# Designing a minibinder for a Bacillota head-tail connector protein

Let us begin with the surface our binder covers. On this head-tail connector protein from Bacillota, it consists of helical stretches and adjoining loops, with a mixture of charged, polar and hydrophobic side chains.

The target sequence is: MSQELLNETKEYLRIEVDYTEEDPFLSNLILAAKEYVKNATSVVVDDSNGLHRLAIFILISHWYENREAVSTGSVSKNLEFSLKSILLQIENCYSGDVL

Our 84-residue minibinder meets it with two helices, and starts as: SEKLRKRIESIKKNLKKVREEMEALEELYEQFKAQLEEAERRGDEKEAESSERMIILAEVLMELDPKKEKRLERDLEEVQRQLS

The predicted pose of the binder on its target:
């Protein structure tokens, strides 16, 4: 797990970087968010891509703030609708390439 | 303890950041809504599509930021209780 991505996730969530008690949980959320995007778009998350990073941070924030959703891997209907446009853009950007 | 006092200060700093973000986000949301209406009036499909994407992003962030604020408020109360 990239320490840089973990630190950026903590900044996005407004968790102090030196508060490390939840680092294993956050690392699991990062992995789950990457898998969610991959399953939804068939695109592997590129940590340097701004749109990919935004999508995983939104998912992580959703699960972190709604801990019950983590255990089911679920995304609320409101979040699913709002993410749909972002996920389509991720898919369309890579669907124009030879893959 | 000193660890608790340091955590209280960090949480307060983060609460300020979230509240500033929420205020800025409301302004951006209204700006992109107005931009969308204007683009639709002109028939500028490219600008309308871009504005719609920004509106959706703003709506997601406007749903998440208040939850961050409430979490940080709860954390602050809990740490303050532990210190007292």
């Amino acid at each position: 797990m990239s320490q840089e991505l973990l630190n950026e996730t903590k900044e996005y969530l407004r968790i102090e970087v030196d508060y490390t008690e939840e680092d294993p949980f956050l690392s699991n959320l990062i992995l789950a968010a990457k898998e969610y995007v991959k399953n939804a778009t068939s695109v592997v998350v590129d940590d340097s891509n701004g749109l990919h990073r935004l999508a995983i941070f939104i998912l992580i924030s959703h699960w972190y703030e709604n801990r019950e959703a983590v255990s089911t891997g679920s995304v609320s209907k409101n979040l699913e609708f709002s993410l749909k446009s972002i996920l389509l853009q991720i898919e369309n950007c890579y669907s124009g390439d030879v893959l | 303890s000193e660890k608790l006092r340091k955590r209280i200060e960090s949480i307060k700093k983060n609460l300020k950041k979230v509240r500033e973000e929420m205020e800025a986000l409301e302004e951006l949301y209204e700006q992109f809504k107005a931009q969308l209406e204007e683009a639709e009036r002109r028939g500028d499909e490219k600008e309308a599509e871009s504005s719609e994407r920004m509106i959706i992003l703003a709506e997601v962030l406007m749903e998440l930021d208040p939850k961050k604020e409430k979490r940080l408020e709860r954390d602050l109360e809990e740490v303050q209780r532990q210190l007292s």

Every structure and outcome here is a model's prediction, with no experiment behind it. Each step makes substitutions in the binder and is compared with the baseline, the best design so far.

Step 1. Owing to Val18Thr/Asp75Arg, the complex is predicted to strengthen. On the second helix, Asp75 has no steady partner, whereas arginine forms a salt bridge with target Glu16 and lies against target Tyr19. On the first, Thr18 only grazes target Arg14, where valine packs. The charge reversal is the likelier cause, although the substitutions arrive together. Both enter the baseline.

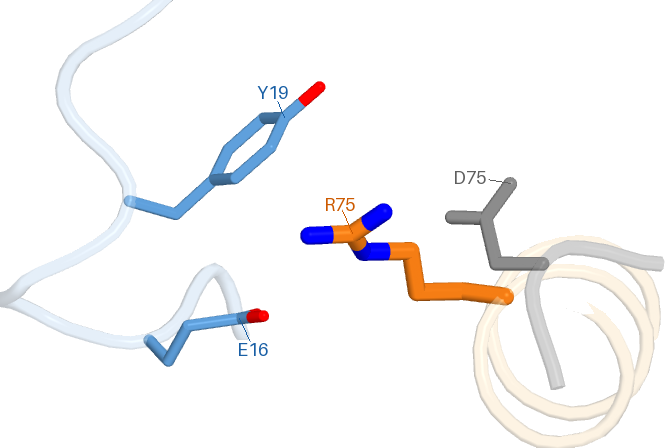
Asp75Arg is shown with target Glu16 and Tyr19, the old side chain gray, the new one orange and the target's residues blue. Each close-up shows one of several predicted models, with close polar atoms joined by dashes; the description keeps to bonds found in a majority of the models.

Step 2. Introducing Ser10Ala/Ile56Val/Glu59Gln is expected to raise binding. Ile56 touches target Ser82, while the smaller valine nestles among target Asn78, Phe81 and Ser82. Binder Arg53 also gains a hydrogen bond to the Phe81 backbone, so perhaps less bulk lets the helix seat better. Position 10 still brushes target Glu16, and position 59 still lacks a partner. We keep all three.

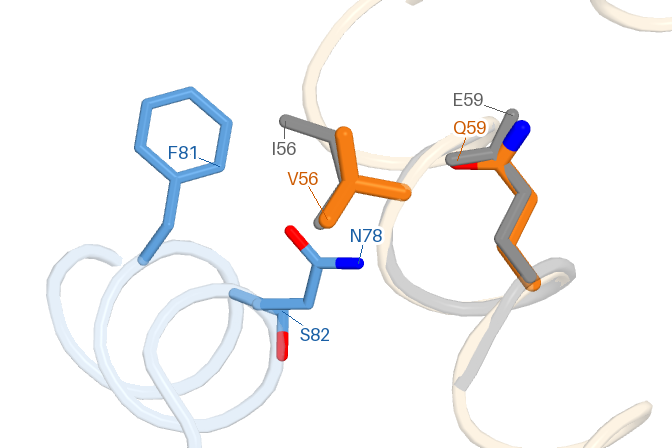
Ile56Val/Glu59Gln appears with target Asn78, Phe81 and Ser82, the old binder laid onto the new pose.

Step 3. For Glu52Arg/Lys68Arg, the prediction reads: probably a neutral change. Arg68 keeps lysine's contacts with target Tyr12, Leu13 and Arg14, adding a hydrogen bond to target Ser61 and a salt bridge with target Glu65. It also remains a positive charge beside Arg14. Arg52 newly grazes target Phe81. Extra contacts need not bring a gain, and the baseline stands.

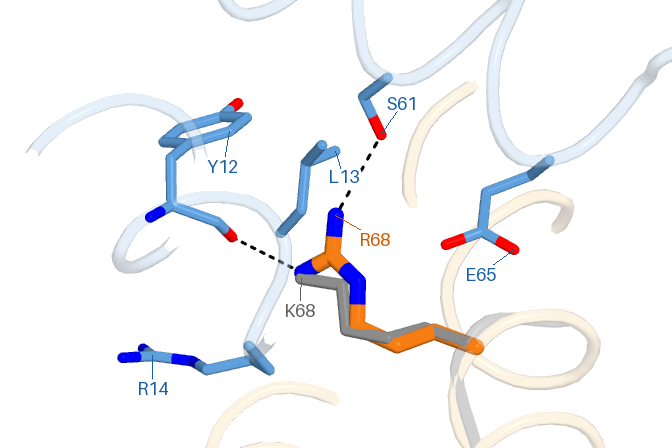
Lys68Arg is shown among target Tyr12, Leu13, Arg14, Ser61 and Glu65.

Step 4. In this binder, Leu64Asp/Arg71Phe sharply reduces predicted binding. In the baseline, Leu64 rests on target Ser61, His62 and Glu65. Arg71 hydrogen-bonds to the target's Leu13 backbone, lies against its Tyr64 and pairs with its Glu65. The variant cannot be placed reliably, but removing that pairing while adding an acid near Glu65 plausibly hurts. We keep neither.

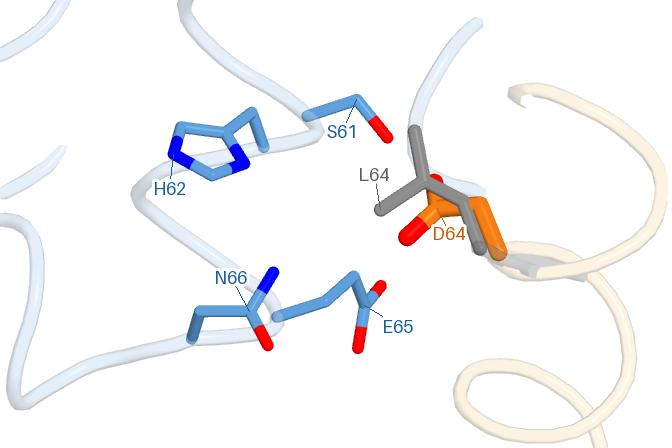
Leu64Asp is laid onto the earlier pose beside target Ser61, His62, Glu65 and Asn66.

Step 5. With Lys3Met/Leu64Gln/Arg71Tyr, the modelled complex weakens greatly, and no dependable arrangement emerges. Lys3 only skims target Asp18, so suspicion falls on the other two positions. Glutamine adds no negative charge, but tyrosine, like phenylalanine, cannot replace arginine's salt bridge to target Glu65. The baseline holds.

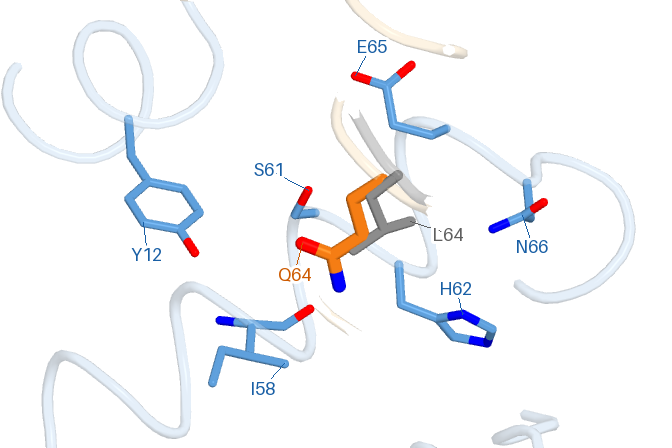
Leu64Gln is overlaid on the earlier pose, with target residues including Ser61, His62 and Glu65.

Step 6. Introducing Ile11Arg/Leu64Asn leaves predicted binding about the same. Asn64 trades leucine's packing for hydrogen bonds to the side chain and backbone of target Ser61. Arg11 turns packing against target Glu16 into a salt bridge, while binder Arg7 loses its own bridge there. These exchanges may cancel, and position 64 apparently can accept a small polar residue. Neither is carried forward.

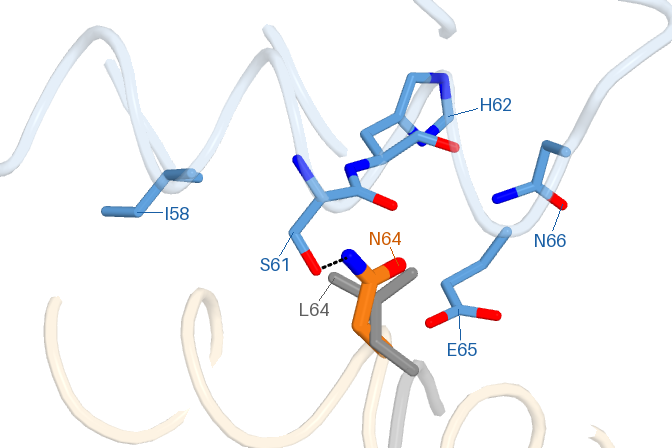
Leu64Asn is drawn with target Ile58, Ser61, His62, Glu65 and Asn66.

Step 7. On Leu64Val/Lys67Arg/Lys68Ile, the computed verdict is: probably a much worse binder. The binder shifts, and Val64 meets target Tyr12 instead of leucine's partners. Position 67 moves its hydrogen bond from target Asn66 to His62, and Ile68 loses lysine's bond to the target's Tyr12 backbone. Binder Arg53 also lets go of target Phe81. We cannot single out a culprit, and drop all three.

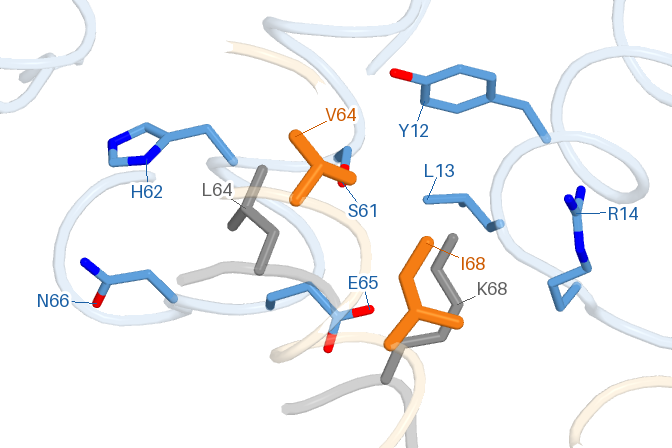
Leu64Val/Lys68Ile is shown with target residues including Tyr12, Leu13, Arg14 and His62.

Step 8. Here, Leu64Ile/Arg75Lys reduces predicted binding. Isoleucine retains leucine's partners, but Lys75 loses the salt bridge to target Glu16 and scarcely reaches target Tyr19. This suggests that arginine's reach and broad, flat tip matter beyond its charge, though isoleucine may share the blame. We stay with the baseline.

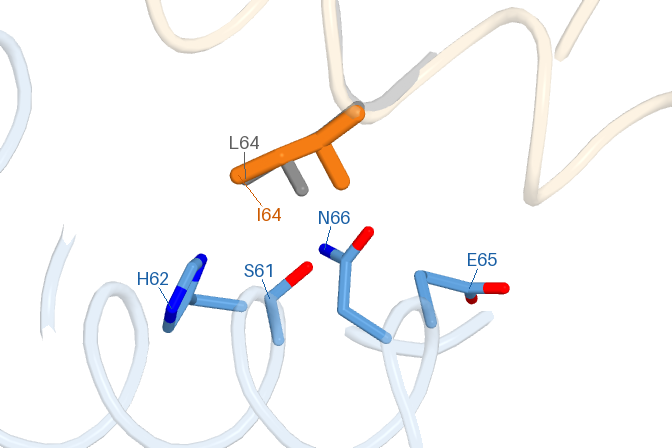
Leu64Ile appears beside target Ser61, His62, Glu65 and Asn66.

Step 9. Owing to Lys17Leu/Leu25His/Glu52Arg, the modelled complex strengthens. Lys17 holds a positive charge against target Arg14; leucine keeps the packing without the charge. Binder Lys68 no longer brings its charge close to Arg14 either, so reduced repulsion is a reasonable explanation. Position 25 has no steady contact before or after, and Arg52 merely brushes target Phe81. All three join the baseline.

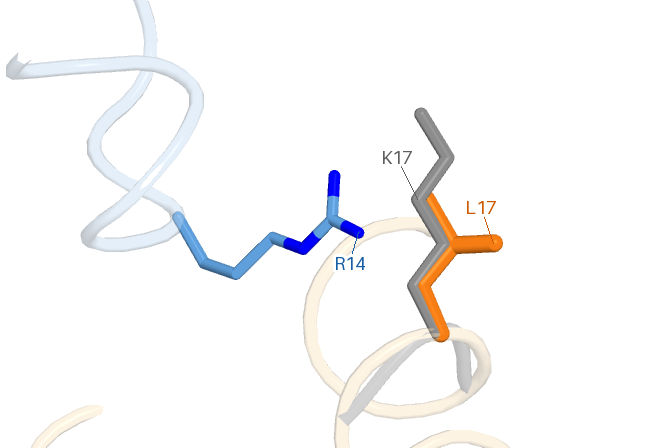
Lys17Leu is shown next to target Arg14.

Step 10. Introducing Val60Leu/Leu64Lys/Arg75Gly is expected to lower binding severely, and leaves the binder's placement uncertain. Glycine cannot supply arginine's contacts with target Glu16 and Tyr19, and tends to destabilize helices. Leucine may crowd target Asn78 and Leu79, where Val60 sits, while lysine puts charge into a packed site. We discard the set.

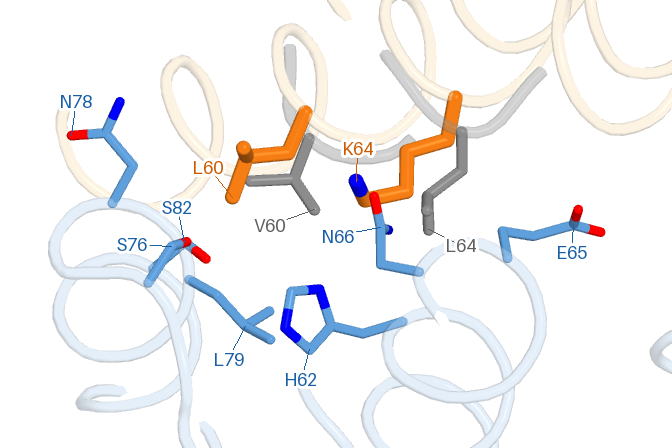
Val60Leu/Leu64Lys is drawn with target residues including His62, Glu65, Asn78 and Leu79.

Step 11. For Ala10Glu/Leu17Tyr/Arg71Gly, the prediction reads: probably a far worse binder. Without a trustworthy structure, we reason from the baseline. Glycine removes the side chain linking target Leu13, Tyr64 and Glu65, Glu10 may repel target Glu16, and Tyr17 adds bulk by target Arg14. None is kept.

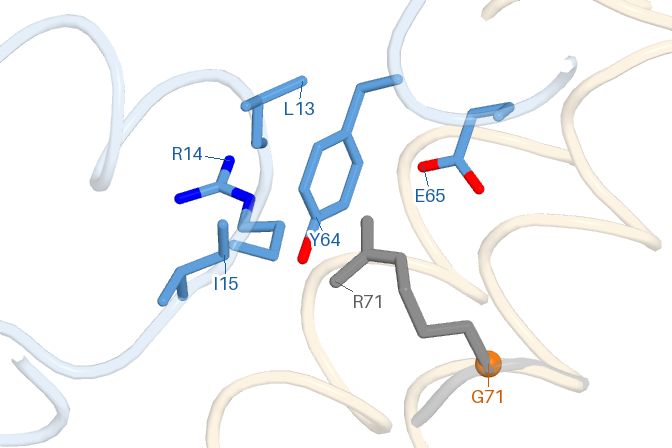
Arg71Gly is laid onto the earlier pose near target Leu13, Arg14, Ile15, Tyr64 and Glu65.

Step 12. In this binder, Leu17Ile/Glu21Tyr/Arg75Tyr greatly reduces computed binding. Positions 17 and 21 both still touch target Arg14, but Glu21's salt bridge to it is gone. Tyr75 gives up target Glu16 and Tyr19 for a glancing contact with target Tyr64. Aromatic rings seem poor replacements for these charge pairs, and the baseline remains.

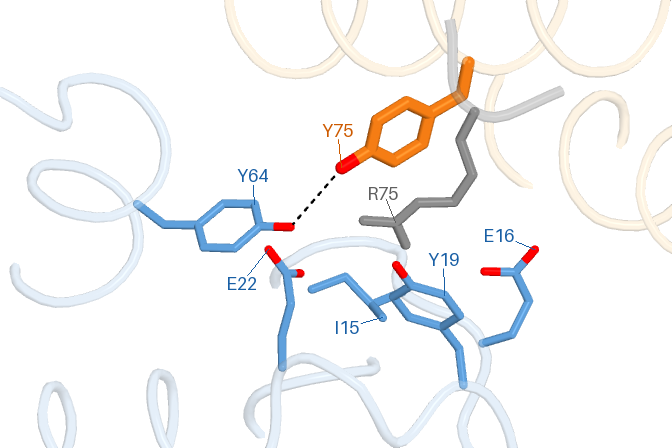
Arg75Tyr appears with target Ile15, Glu16, Tyr19, Glu22 and Tyr64.

Step 13. With Leu17Glu/Arg53Ala/Arg71Gln, the complex is predicted to weaken drastically, and its geometry is unresolved. Baseline Arg53 hydrogen-bonds to the target's Phe81 backbone and lies along its Phe81, Lys84 and Ser85. Alanine lacks that reach, and Gln71 lacks the charge to pair with target Glu65. Any attraction between Glu17 and target Arg14 apparently cannot compensate. We keep the baseline.

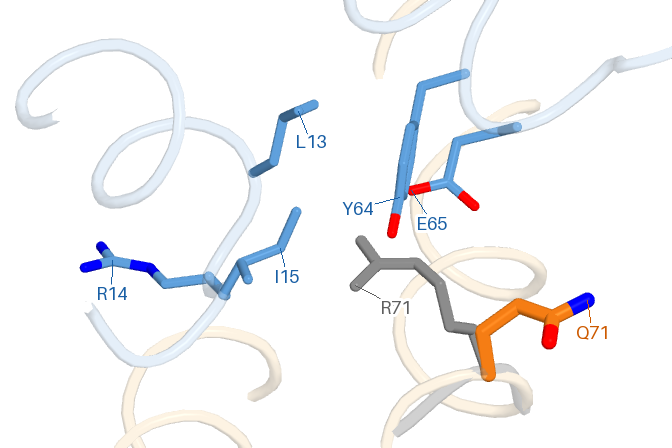
Arg71Gln is overlaid on the earlier pose with target Leu13, Arg14, Ile15, Tyr64 and Glu65.

Step 14. Introducing Asn14Tyr/Lys68Tyr lowers predicted binding steeply. Binder Tyr14 leans on target Arg14 and Ile15 but loses asparagine's hydrogen bond to the Arg14 backbone. Tyr68 keeps lysine's contact with Arg14 and adds target Leu13, Glu65 and Ser61, while binder Leu64 slips off target His62. The lost bond or the added bulk may outweigh the new contacts. Both are dropped.

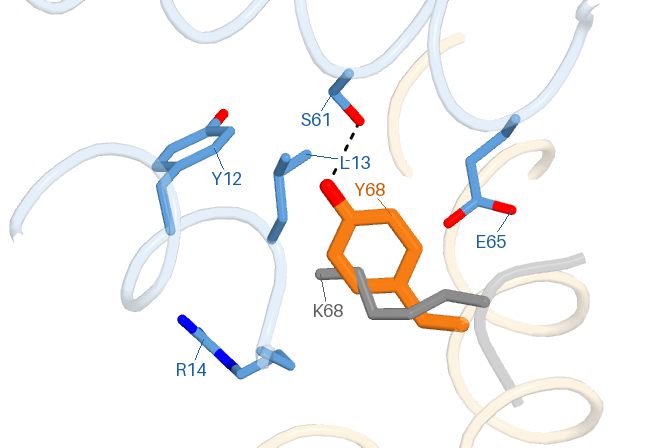
Lys68Tyr is shown among target Tyr12, Leu13, Arg14, Ser61 and Glu65.

Step 15. On Arg52Ile/Lys68His/Arg71Thr, the computed verdict is: probably a much poorer binder. Ile52 settles against target Phe81, and His68 gains hydrogen bonds to target Glu65 and the Leu13 backbone. Thr71, however, offers only a hydrogen bond to Glu65, losing the salt bridge and the packing against target Tyr64. Together they seem unable to stand in for Arg71, and the baseline is unchanged.

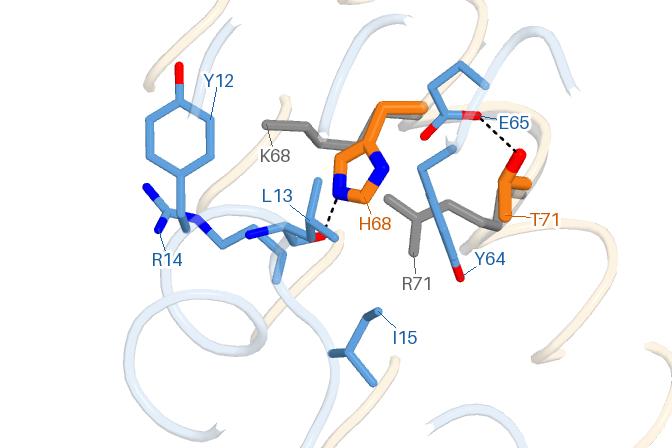
Lys68His/Arg71Thr is drawn with target residues including Leu13, Arg14, Tyr64 and Glu65.

Step 16. In this binder, Glu21Asp/Lys68Ala boosts predicted binding. The shorter Asp21 preserves the salt bridge to target Arg14. Ala68 gives up lysine's contact with that arginine and just grazes target Glu65, while binder Leu57 gains packing against target Ile58. Removing a long, positive side chain beside Arg14 may let the helix settle, though neither substitution is tested alone. We adopt both.

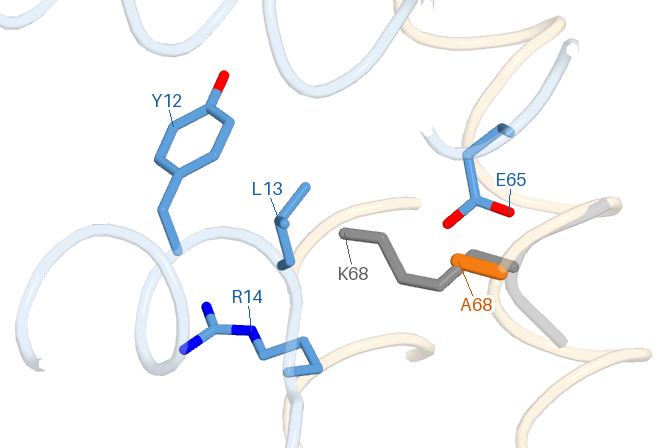
Lys68Ala appears beside target Tyr12, Leu13, Arg14 and Glu65.

Step 17. Owing to Met22Ile/Arg53Ile, the modelled complex weakens. Position 22 has no steady target contact either way. Ile53 still touches target Phe81, Ser82 and Ser85, but loses Lys84 and the hydrogen bond to the Phe81 backbone. Binder Val56 and Leu57 also lose packing, suggesting that arginine helps seat this stretch of helix. Neither is retained.

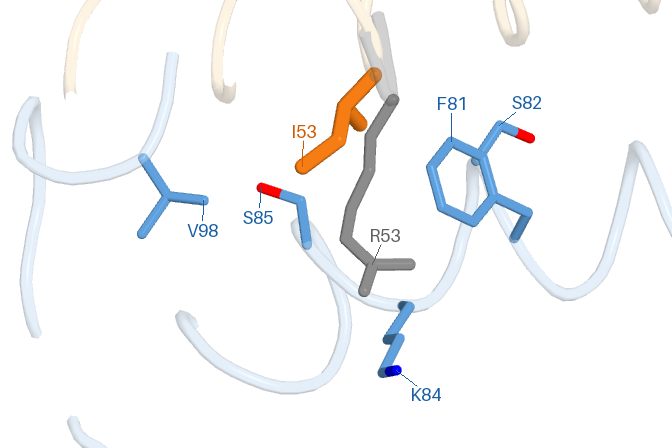
Arg53Ile is shown with target Phe81, Ser82, Lys84, Ser85 and Val98.

Step 18. Introducing Lys3Phe/Leu36His/Arg53Ile is expected to lower binding. Positions 3 and 36 make no lasting target contact before or after. Ile53 again forfeits the bond to the target's Phe81 backbone, and firmer packing by binder Arg52 on that residue does not rescue it. Seeing the loss with different companions points toward Arg53Ile. The baseline stands.

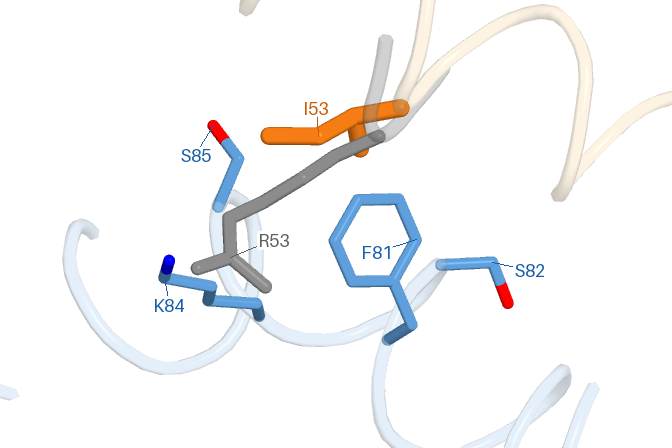
Arg53Ile is drawn beside target Phe81, Ser82, Lys84 and Ser85.

The best design is therefore the one from step 16, which also carries the substitutions of steps 1, 2 and 9. It is predicted to bind far better than the start, with a confidently modelled interface.

Its sequence is: SEKLRKRIEAIKKNLKLTREDMEAHEELYEQFKAQLEEAERRGDEKEAESSRRMIVLAQVLMELDPKAEKRLERRLEEVQRQLS

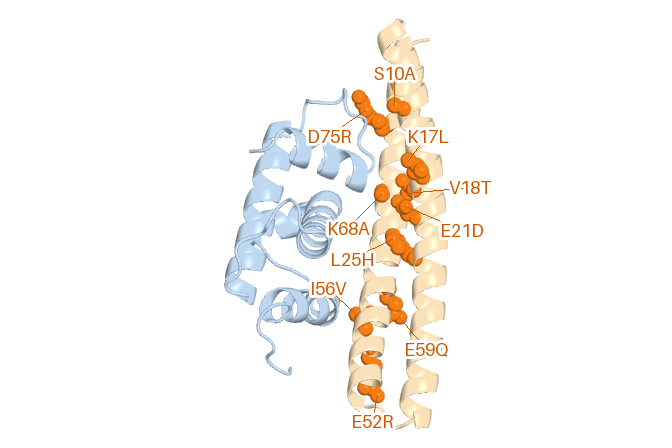
The whole final complex has the target in pale blue, the binder in pale orange and the side chains that differ from the start as orange spheres.

So what does this target want? Bearing in mind that substitutions always come in groups, the predictions favor three arginines on the binder's second helix. Arg53 bonds to the target's Phe81 backbone, Arg71 links its Leu13, Tyr64 and Glu65, and Arg75 engages its Glu16 and Tyr19. Between them, the favored design packs with modest hydrophobic side chains, Val56, Leu57, Val60 and Leu64, and its Lys67 hydrogen-bonds to target Asn66. Asparagine at binder position 64 appears tolerable.

Around target Arg14, the predictions favor a binder with asparagine at 14 for the backbone bond, leucine at 17, an acid at 21 and a small, neutral residue at 68. Binder Arg7 and Ile11 cover the adjoining acidic loop. The predictions argue against replacing the second helix's three key arginines, putting charge at binder position 64, and surrounding target Arg14 with positive charges or bulky rings.